# Minibinder variants against UPF0235 protein E6K71_10640

The target was the bacterial UPF0235 protein E6K71_10640.

Target sequence: MRLKLRVTPKSRADEIVGMREDGALHVRVSAAPESGKANDAVIRLLRQVLGLPGSAVRLKAGASSRDKWVELDGIDAAELTRRLGTDRT

Starting binder: MSERERELVRLFEARMLEIAREWKAKGKSLDTAFRNAYLLASQNYAENEEEKQVYKNVFDILRRRIKRRLA

Predicted complex (target, then binder):
């Protein structure tokens, strides 16, 4: 399962903002935009929010870009919807 | 609409109804759940822009129908 991300670095906290109209999940991370640090923070946040184990969240594209793609294992679109916090209306 | 497009819509509707019943029982926002499910399904299951447009067109119809049924 693939998930498009729009990442805002240098934020006050690591958080899921919500789905954008272009289908990207807007994510804020406190880490600087240097390659690796922001990417690690994004992956960690997604694992926590989605409750996914180990390497079930993998960066597939956009390592040096704010527009990224991750691959998710063991989850489908409906379950991802359930976990992405429709509670955050 | 093609046979493939009808199948995509049928599967999508079945999943959305399942989510809607669960979320209504918990008092959660159906509109947010429907929008997110539509965006994720379109990204992952549509193979071209025409199919993405099918998801977009049916989404509004399905959202209204399910909300009315569960109201």

All structures and binding outcomes described here came from computational prediction, and none was measured.

## R35M

The modelled interface deteriorated with R35M, which exchanged a positive charge in the binder's second helix for a flexible hydrophobic side chain. Neither design could be placed reliably on the target, so no contact explained the difference. The starting design stayed as the baseline.

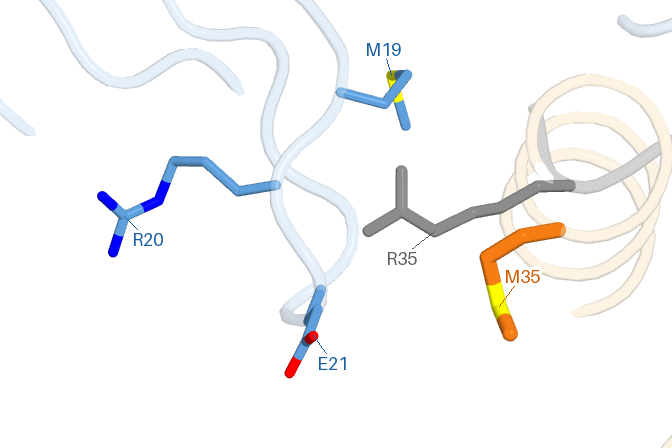
R35M near target M19, R20 and E21, with the old side chain in gray, the new one in orange and target residues in blue. Only one of the repeated predictions is pictured each time, with dashes for its possible hydrogen bonds; the description keeps to bonds found in a majority of the models.

## N44D

With N44D, the modelled interface also deteriorated. The mutation put a negative charge in the second helix while barely changing side-chain shape. The binding mode was uncertain before and after, and N44 was kept.

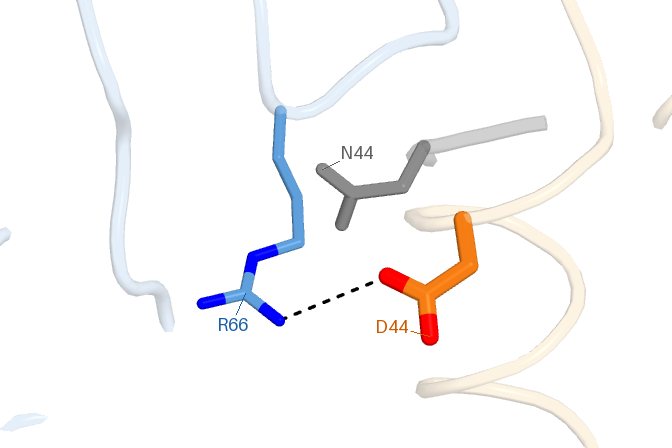
N44D near target R66, with the old binder overlaid on the new pose.

## E22Y + L40W

E22Y + L40W left the modelled interface worse than the baseline's. Each helix received a bulky aromatic residue, but without a dependable pose the effect could not be traced to either. Both were dropped.

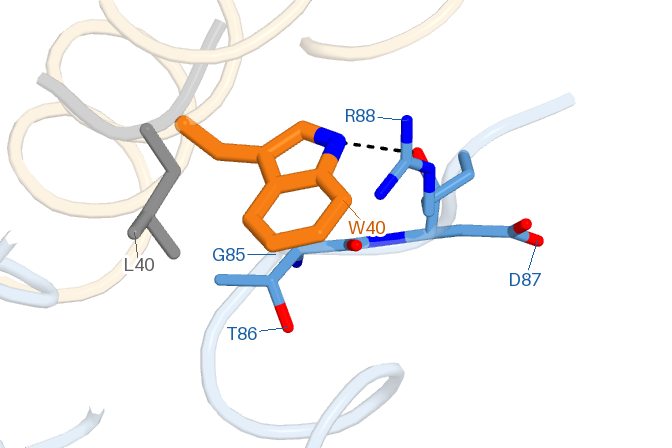
L40W near target G85, T86, D87 and R88, with the old binder overlaid on the new pose.

## K28R

K28R left the modelled interface essentially unchanged. It preserved the positive charge in the loop between the binder's first two helices, and the binder's placement remained unresolved. The baseline kept K28.

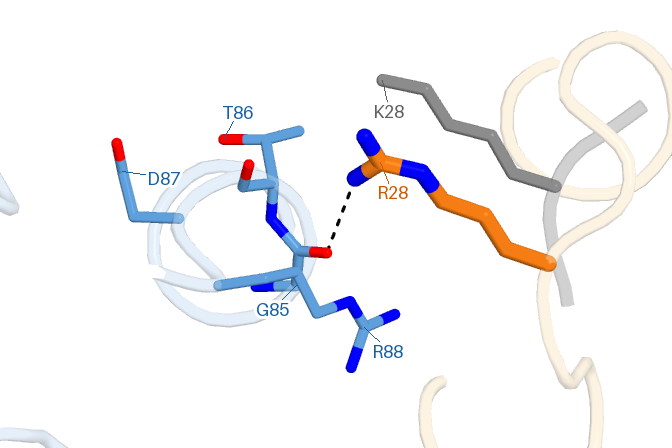
K28R near target G85, T86, D87 and R88.

## E18D + L39T

The modelled interface deteriorated under E18D + L39T. The pair shortened an acidic side chain in the first helix and made a hydrophobic position in the second smaller and more polar. There were still no trustworthy contacts to interpret, and neither mutation was retained.

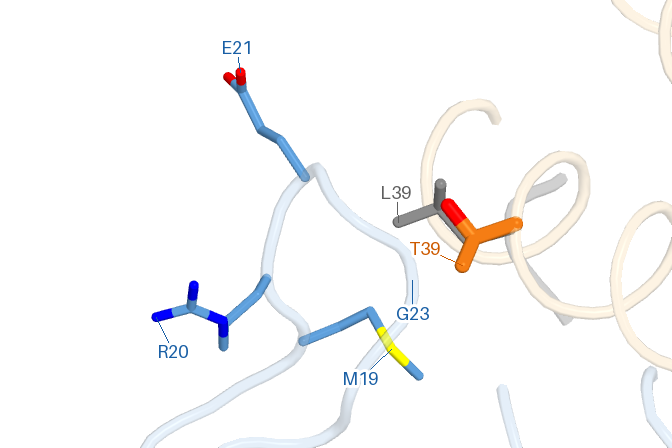
L39T near target M19, R20, E21 and G23.

## R15I

R15I improved the modelled interface. The binder now adopted a credible pose, with I15 in its first helix resting against A78 in a target helix. Alanine offers only a small nonpolar surface, which probably suited a compact hydrophobic partner better than a long, charged arginine. This variant became the baseline.

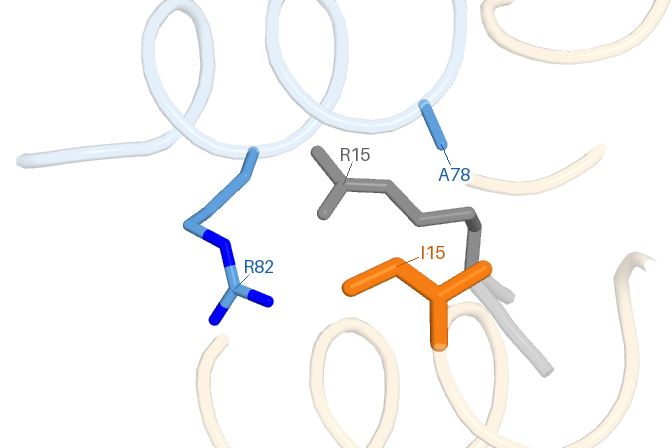
R15I near target A78 and R82, with the old binder overlaid on the new pose.

## L40Y

L40Y made the modelled interface deteriorate sharply. In the baseline, L40 of the second helix lay against target M19, A77 and L80, a hydrophobic patch where a strand meets a helix. With tyrosine, no reliable pose remained, perhaps because its rigid ring and polar hydroxyl fitted that patch poorly. L40 stayed.

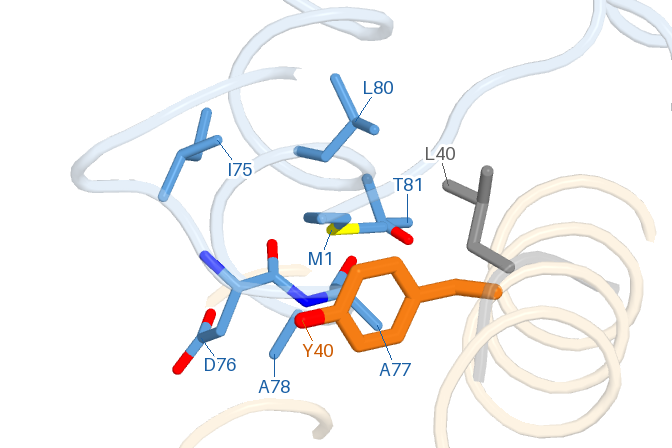
L40Y near target M1, A77, L80 and T81, with the variant overlaid on the earlier pose.

## I19V + R35L + N44Y

A large deterioration of the modelled interface followed I19V + R35L + N44Y. Binder I19 had touched target A78 and R82. Binder R35 had leaned on target E21 and hydrogen-bonded to the R20 backbone, while binder N44 had met target M1 and R2 and bonded to the R2 backbone.

The variant had no well-defined pose. Reduced packing at position 19 or the loss of either amide or guanidinium hydrogen bonding could have contributed, and all three mutations were discarded.

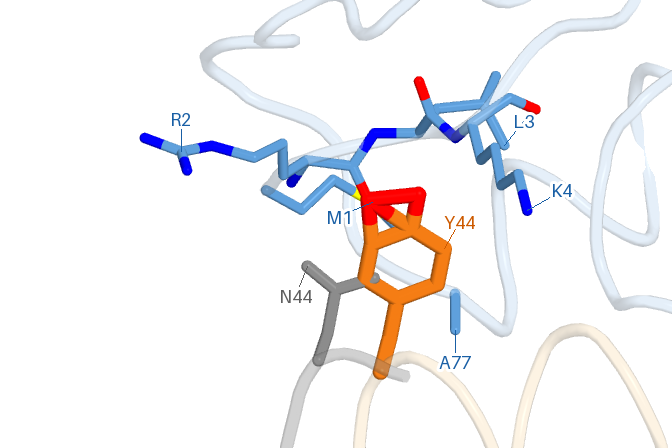
N44Y near target M1, R2, L3, K4 and A77.

## I19Y + W23Y

With I19Y + W23Y, the modelled interface deteriorated severely. Both positions had faced the target from the first helix, I19 against target A78 and R82, and W23 against target G85. Glycine lets a broad ring approach the backbone closely, so losing the indole may have mattered, as may the extra bulk at position 19. The pose became uncertain, and the baseline stood.

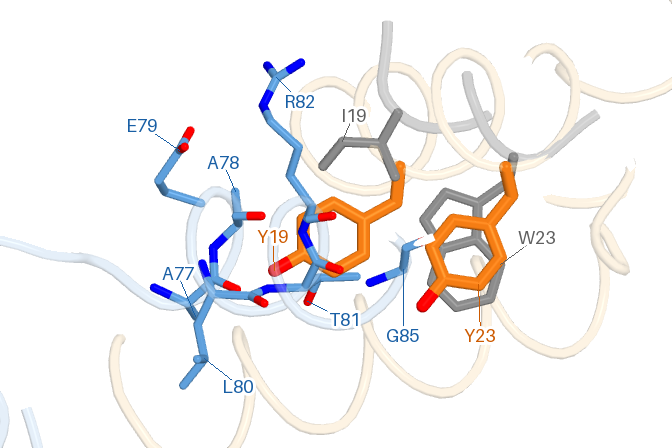
I19Y + W23Y near target A78, T81, R82 and G85, with the variant overlaid on the earlier pose.

## K26R

The modelled interface improved greatly with K26R. At the end of the binder's first helix, lysine had only grazed target G85, whereas arginine lay against target T86. Binder W23 also gained packing against target T81 and a hydrogen bond to its backbone. The longer side chain may have helped seat this end of the helix, and the variant became the baseline.

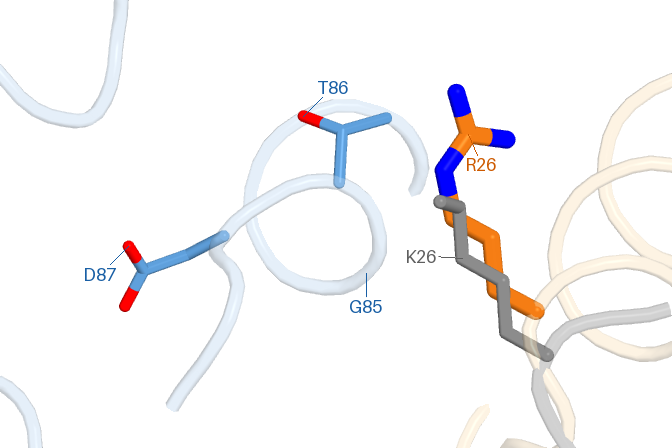
K26R near target G85, T86 and D87.

## E18Y + I19M + W23E

E18Y + I19M + W23E caused a steep deterioration of the modelled interface. The mutations removed the acid that had formed a salt bridge with target R82, altered the hydrophobic residue against target A78 and R82, and replaced the indole at target T81 and G85 with a carboxylate. No convincing pose survived. Any of these changes might have been responsible, and none was kept.

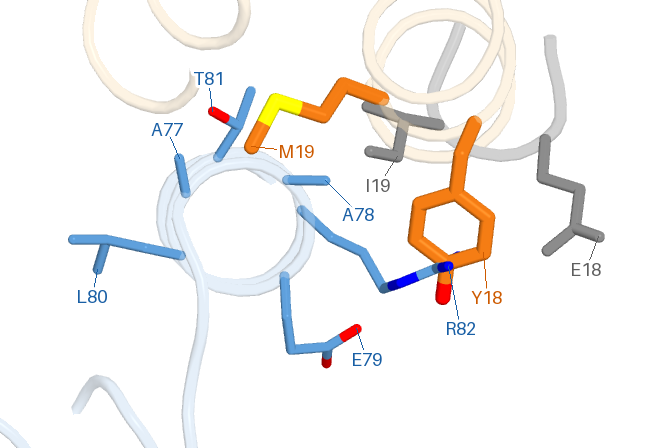
E18Y + I19M near target A78, T81 and R82, with the variant overlaid on the earlier pose.

## N44Q + E47K

N44Q + E47K improved the modelled interface. Binder N44 had contacted target M1 and R2, bonding to the R2 backbone. The longer glutamine still touched M1, but now met target D76 and hydrogen-bonded to the A77 backbone. Meanwhile, binder Y45 gave up its packing and hydrogen bond at A77, and binder Q43 left target K4.

Position 47, in a binder loop, made no lasting target contact with either charge. The repositioned amide was a plausible source of the gain, although an effect of the charge reversal could not be excluded. Both mutations entered the baseline.

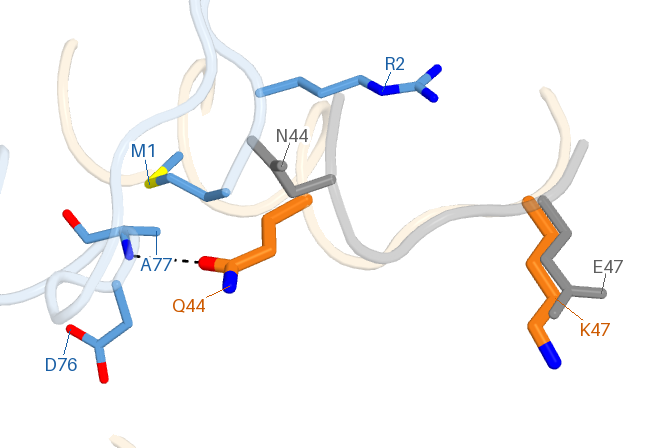
N44Q + E47K near target M1, R2, D76 and A77.

## E22D + N36L + A41I

The modelled interface deteriorated markedly with E22D + N36L + A41I. Binder E22 had packed against target R82 and formed a salt bridge with it, but the shorter aspartate hardly reached it. In the second helix, L36 added target T81 and L84 to the existing M19 contact, I41 pressed more fully on target A77, and Q44 gained a bond to the target R2 backbone.

Against those gains, binder I15 lost its packing on target A78, W23 on T81, and L40 on A77. The added bulk may have displaced established contacts just as the salt bridge was lost. The variant was set aside.

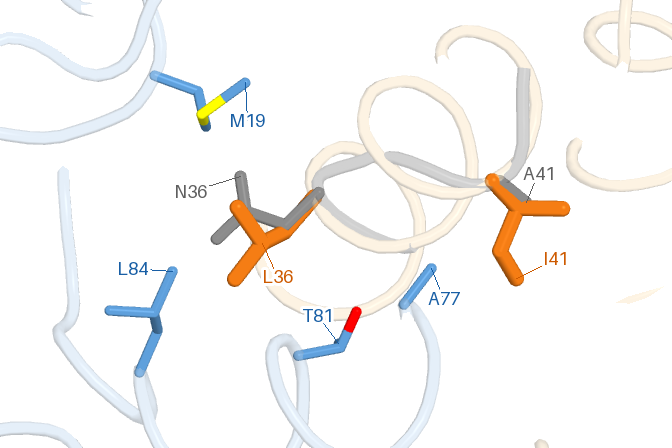
N36L + A41I near target M19, A77, T81 and L84.

## F12L + N36T

Under F12L + N36T, the modelled interface deteriorated heavily. Position 12 in the first helix had no persistent target contact in either design. Binder T36 kept the contact with target M19 and added T81, while binder I19 shifted from target A78 to T81 and W23 lost its packing and hydrogen bond there.

Threonine may have crowded the tryptophan, or the smaller residue at position 12 may have changed the binder's internal packing. The baseline was unchanged.

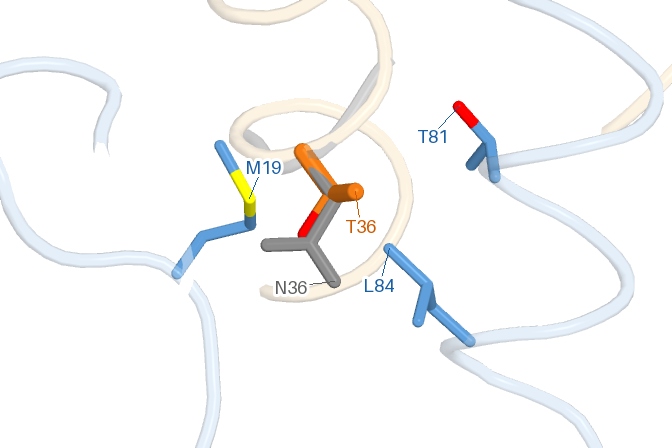
N36T near target M19, T81 and L84.

## R26Y + A33S + A37V

R26Y + A33S + A37V brought a major deterioration of the modelled interface. Binder R26 had rested on target T86. In the second helix, A33 had brushed target T81 and A37 had packed against it, suggesting little room for larger side chains. The variant could not be docked with confidence, so crowding remained only one possible cause. All three mutations were dropped.

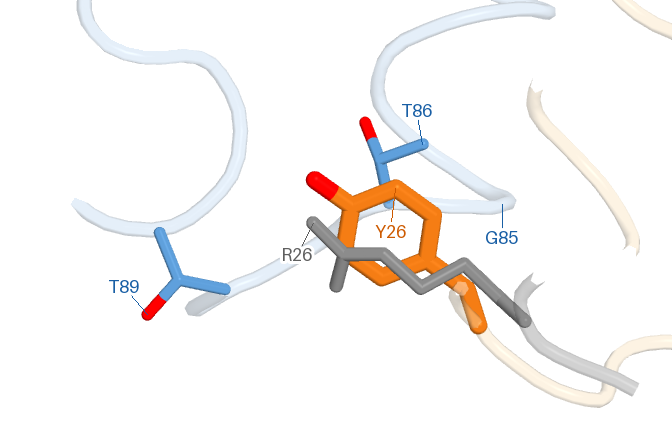
R26Y near target G85, T86 and T89, with the variant overlaid on the earlier pose.

## R26K + R35K + N36Y

With R26K + R35K + N36Y, the modelled interface improved. Binder N36 had touched only target M19, whereas tyrosine spread across target G18, M19 and L84 and hydrogen-bonded to the M19 backbone. Binder R35 had bonded to that backbone and leaned on target E21; lysine instead formed a salt bridge with E21.

Restored K26 retained the contact with target T86, so arginine was not required for it in this setting. Binder Q44 gained packing on target A77, and K28 lost contact with target G85. The broad ring and new charge pair probably complemented each other, though no mutation was isolated. All three joined the baseline.

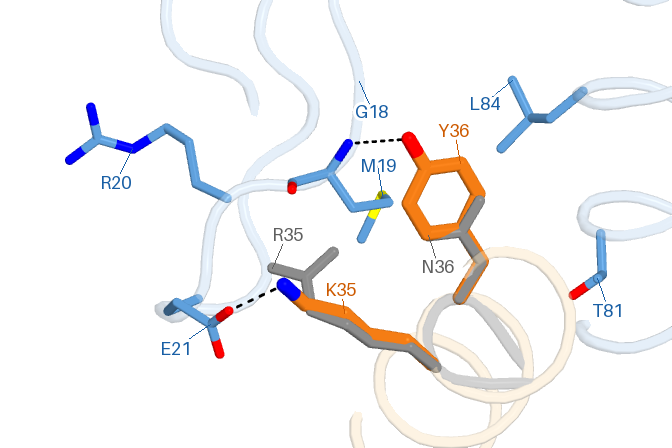
R35K + N36Y near target G18, M19, R20, E21, T81 and L84.

## L40H

L40H led to a sharp deterioration of the modelled interface. Histidine put a polar ring where leucine had covered target M19, A77 and L80, and the pose was no longer reliable. As with tyrosine, the result suggested that this patch preferred an aliphatic side chain. L40 was retained.

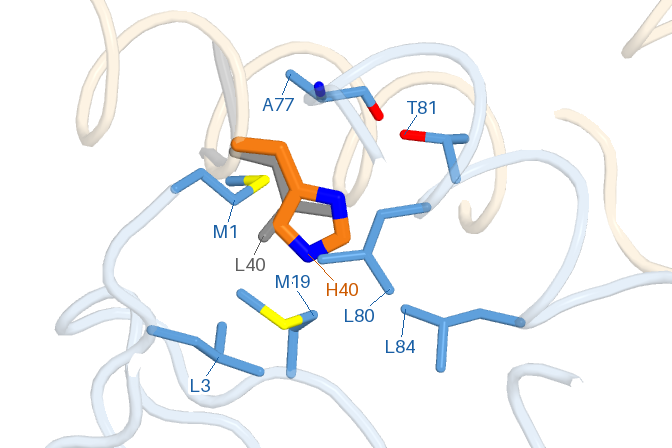
L40H near target M19, A77, L80 and L84, with the variant overlaid on the earlier pose.

## L39T

The modelled interface deteriorated greatly with L39T alone. Binder L39 had packed against target M19, and the threonine variant lacked a dependable pose. The shorter, more polar residue probably covered the methionine less well, and its β-branching is also less favorable in a helix. The baseline kept L39.

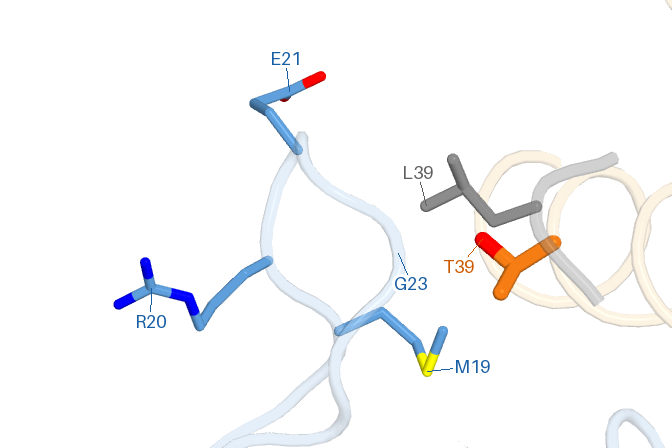
L39T near target M19, R20, E21 and G23, with the variant overlaid on the earlier pose.

## Final design

The best design was the baseline established by R26K + R35K + N36Y. It differed from the start by R15I + R35K + N36Y + N44Q + E47K, with position 26 back at lysine. Its modelled interface was greatly improved and confidently predicted.

Final binder: MSERERELVRLFEAIMLEIAREWKAKGKSLDTAFKYAYLLASQQYAKNEEEKQVYKNVFDILRRRIKRRLA

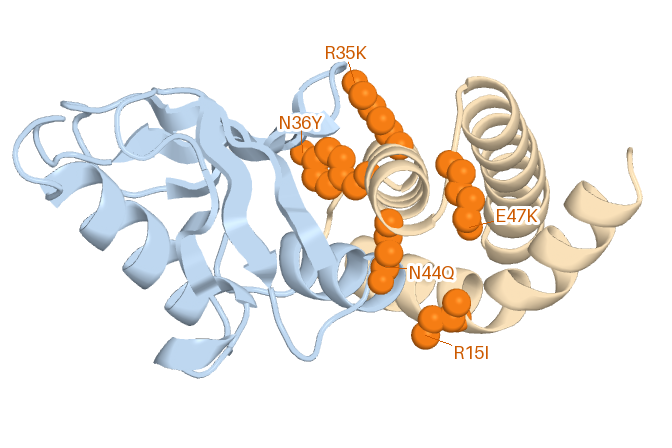
The final complex, with the target in pale blue, the binder in pale orange and side chains that differ from the start as orange spheres.

## What the predictions favor

The predictions favored a hydrophobic center around target M19, A77, L80 and L84. The binder's second helix covered it with leucines at 39 and 40 and a tyrosine at 36 that also bonded to the M19 backbone, while small A37 sat against target T81.

Along the first helix, they favored aliphatic I15 and I19 against target A78, and a broad W23 ring over target T81, L84 and G85, hydrogen-bonded to the T81 backbone. Lysine or arginine at 26 could reach target T86.

The edges suited long polar side chains. Binder E18 and E22 paired with target R82, and K35 with target E21. Binder Q43 and Q44 bonded to the target backbone at G23 and A77, respectively.

The clearest changes to avoid were polar rings at binder position 40 and threonine at 39. Shortening E22, replacing I19 or W23, and enlarging A37 or A41 were also disfavored, though only in combination with other mutations. Extra local packing did not ensure a better predicted interface when established contacts were lost elsewhere.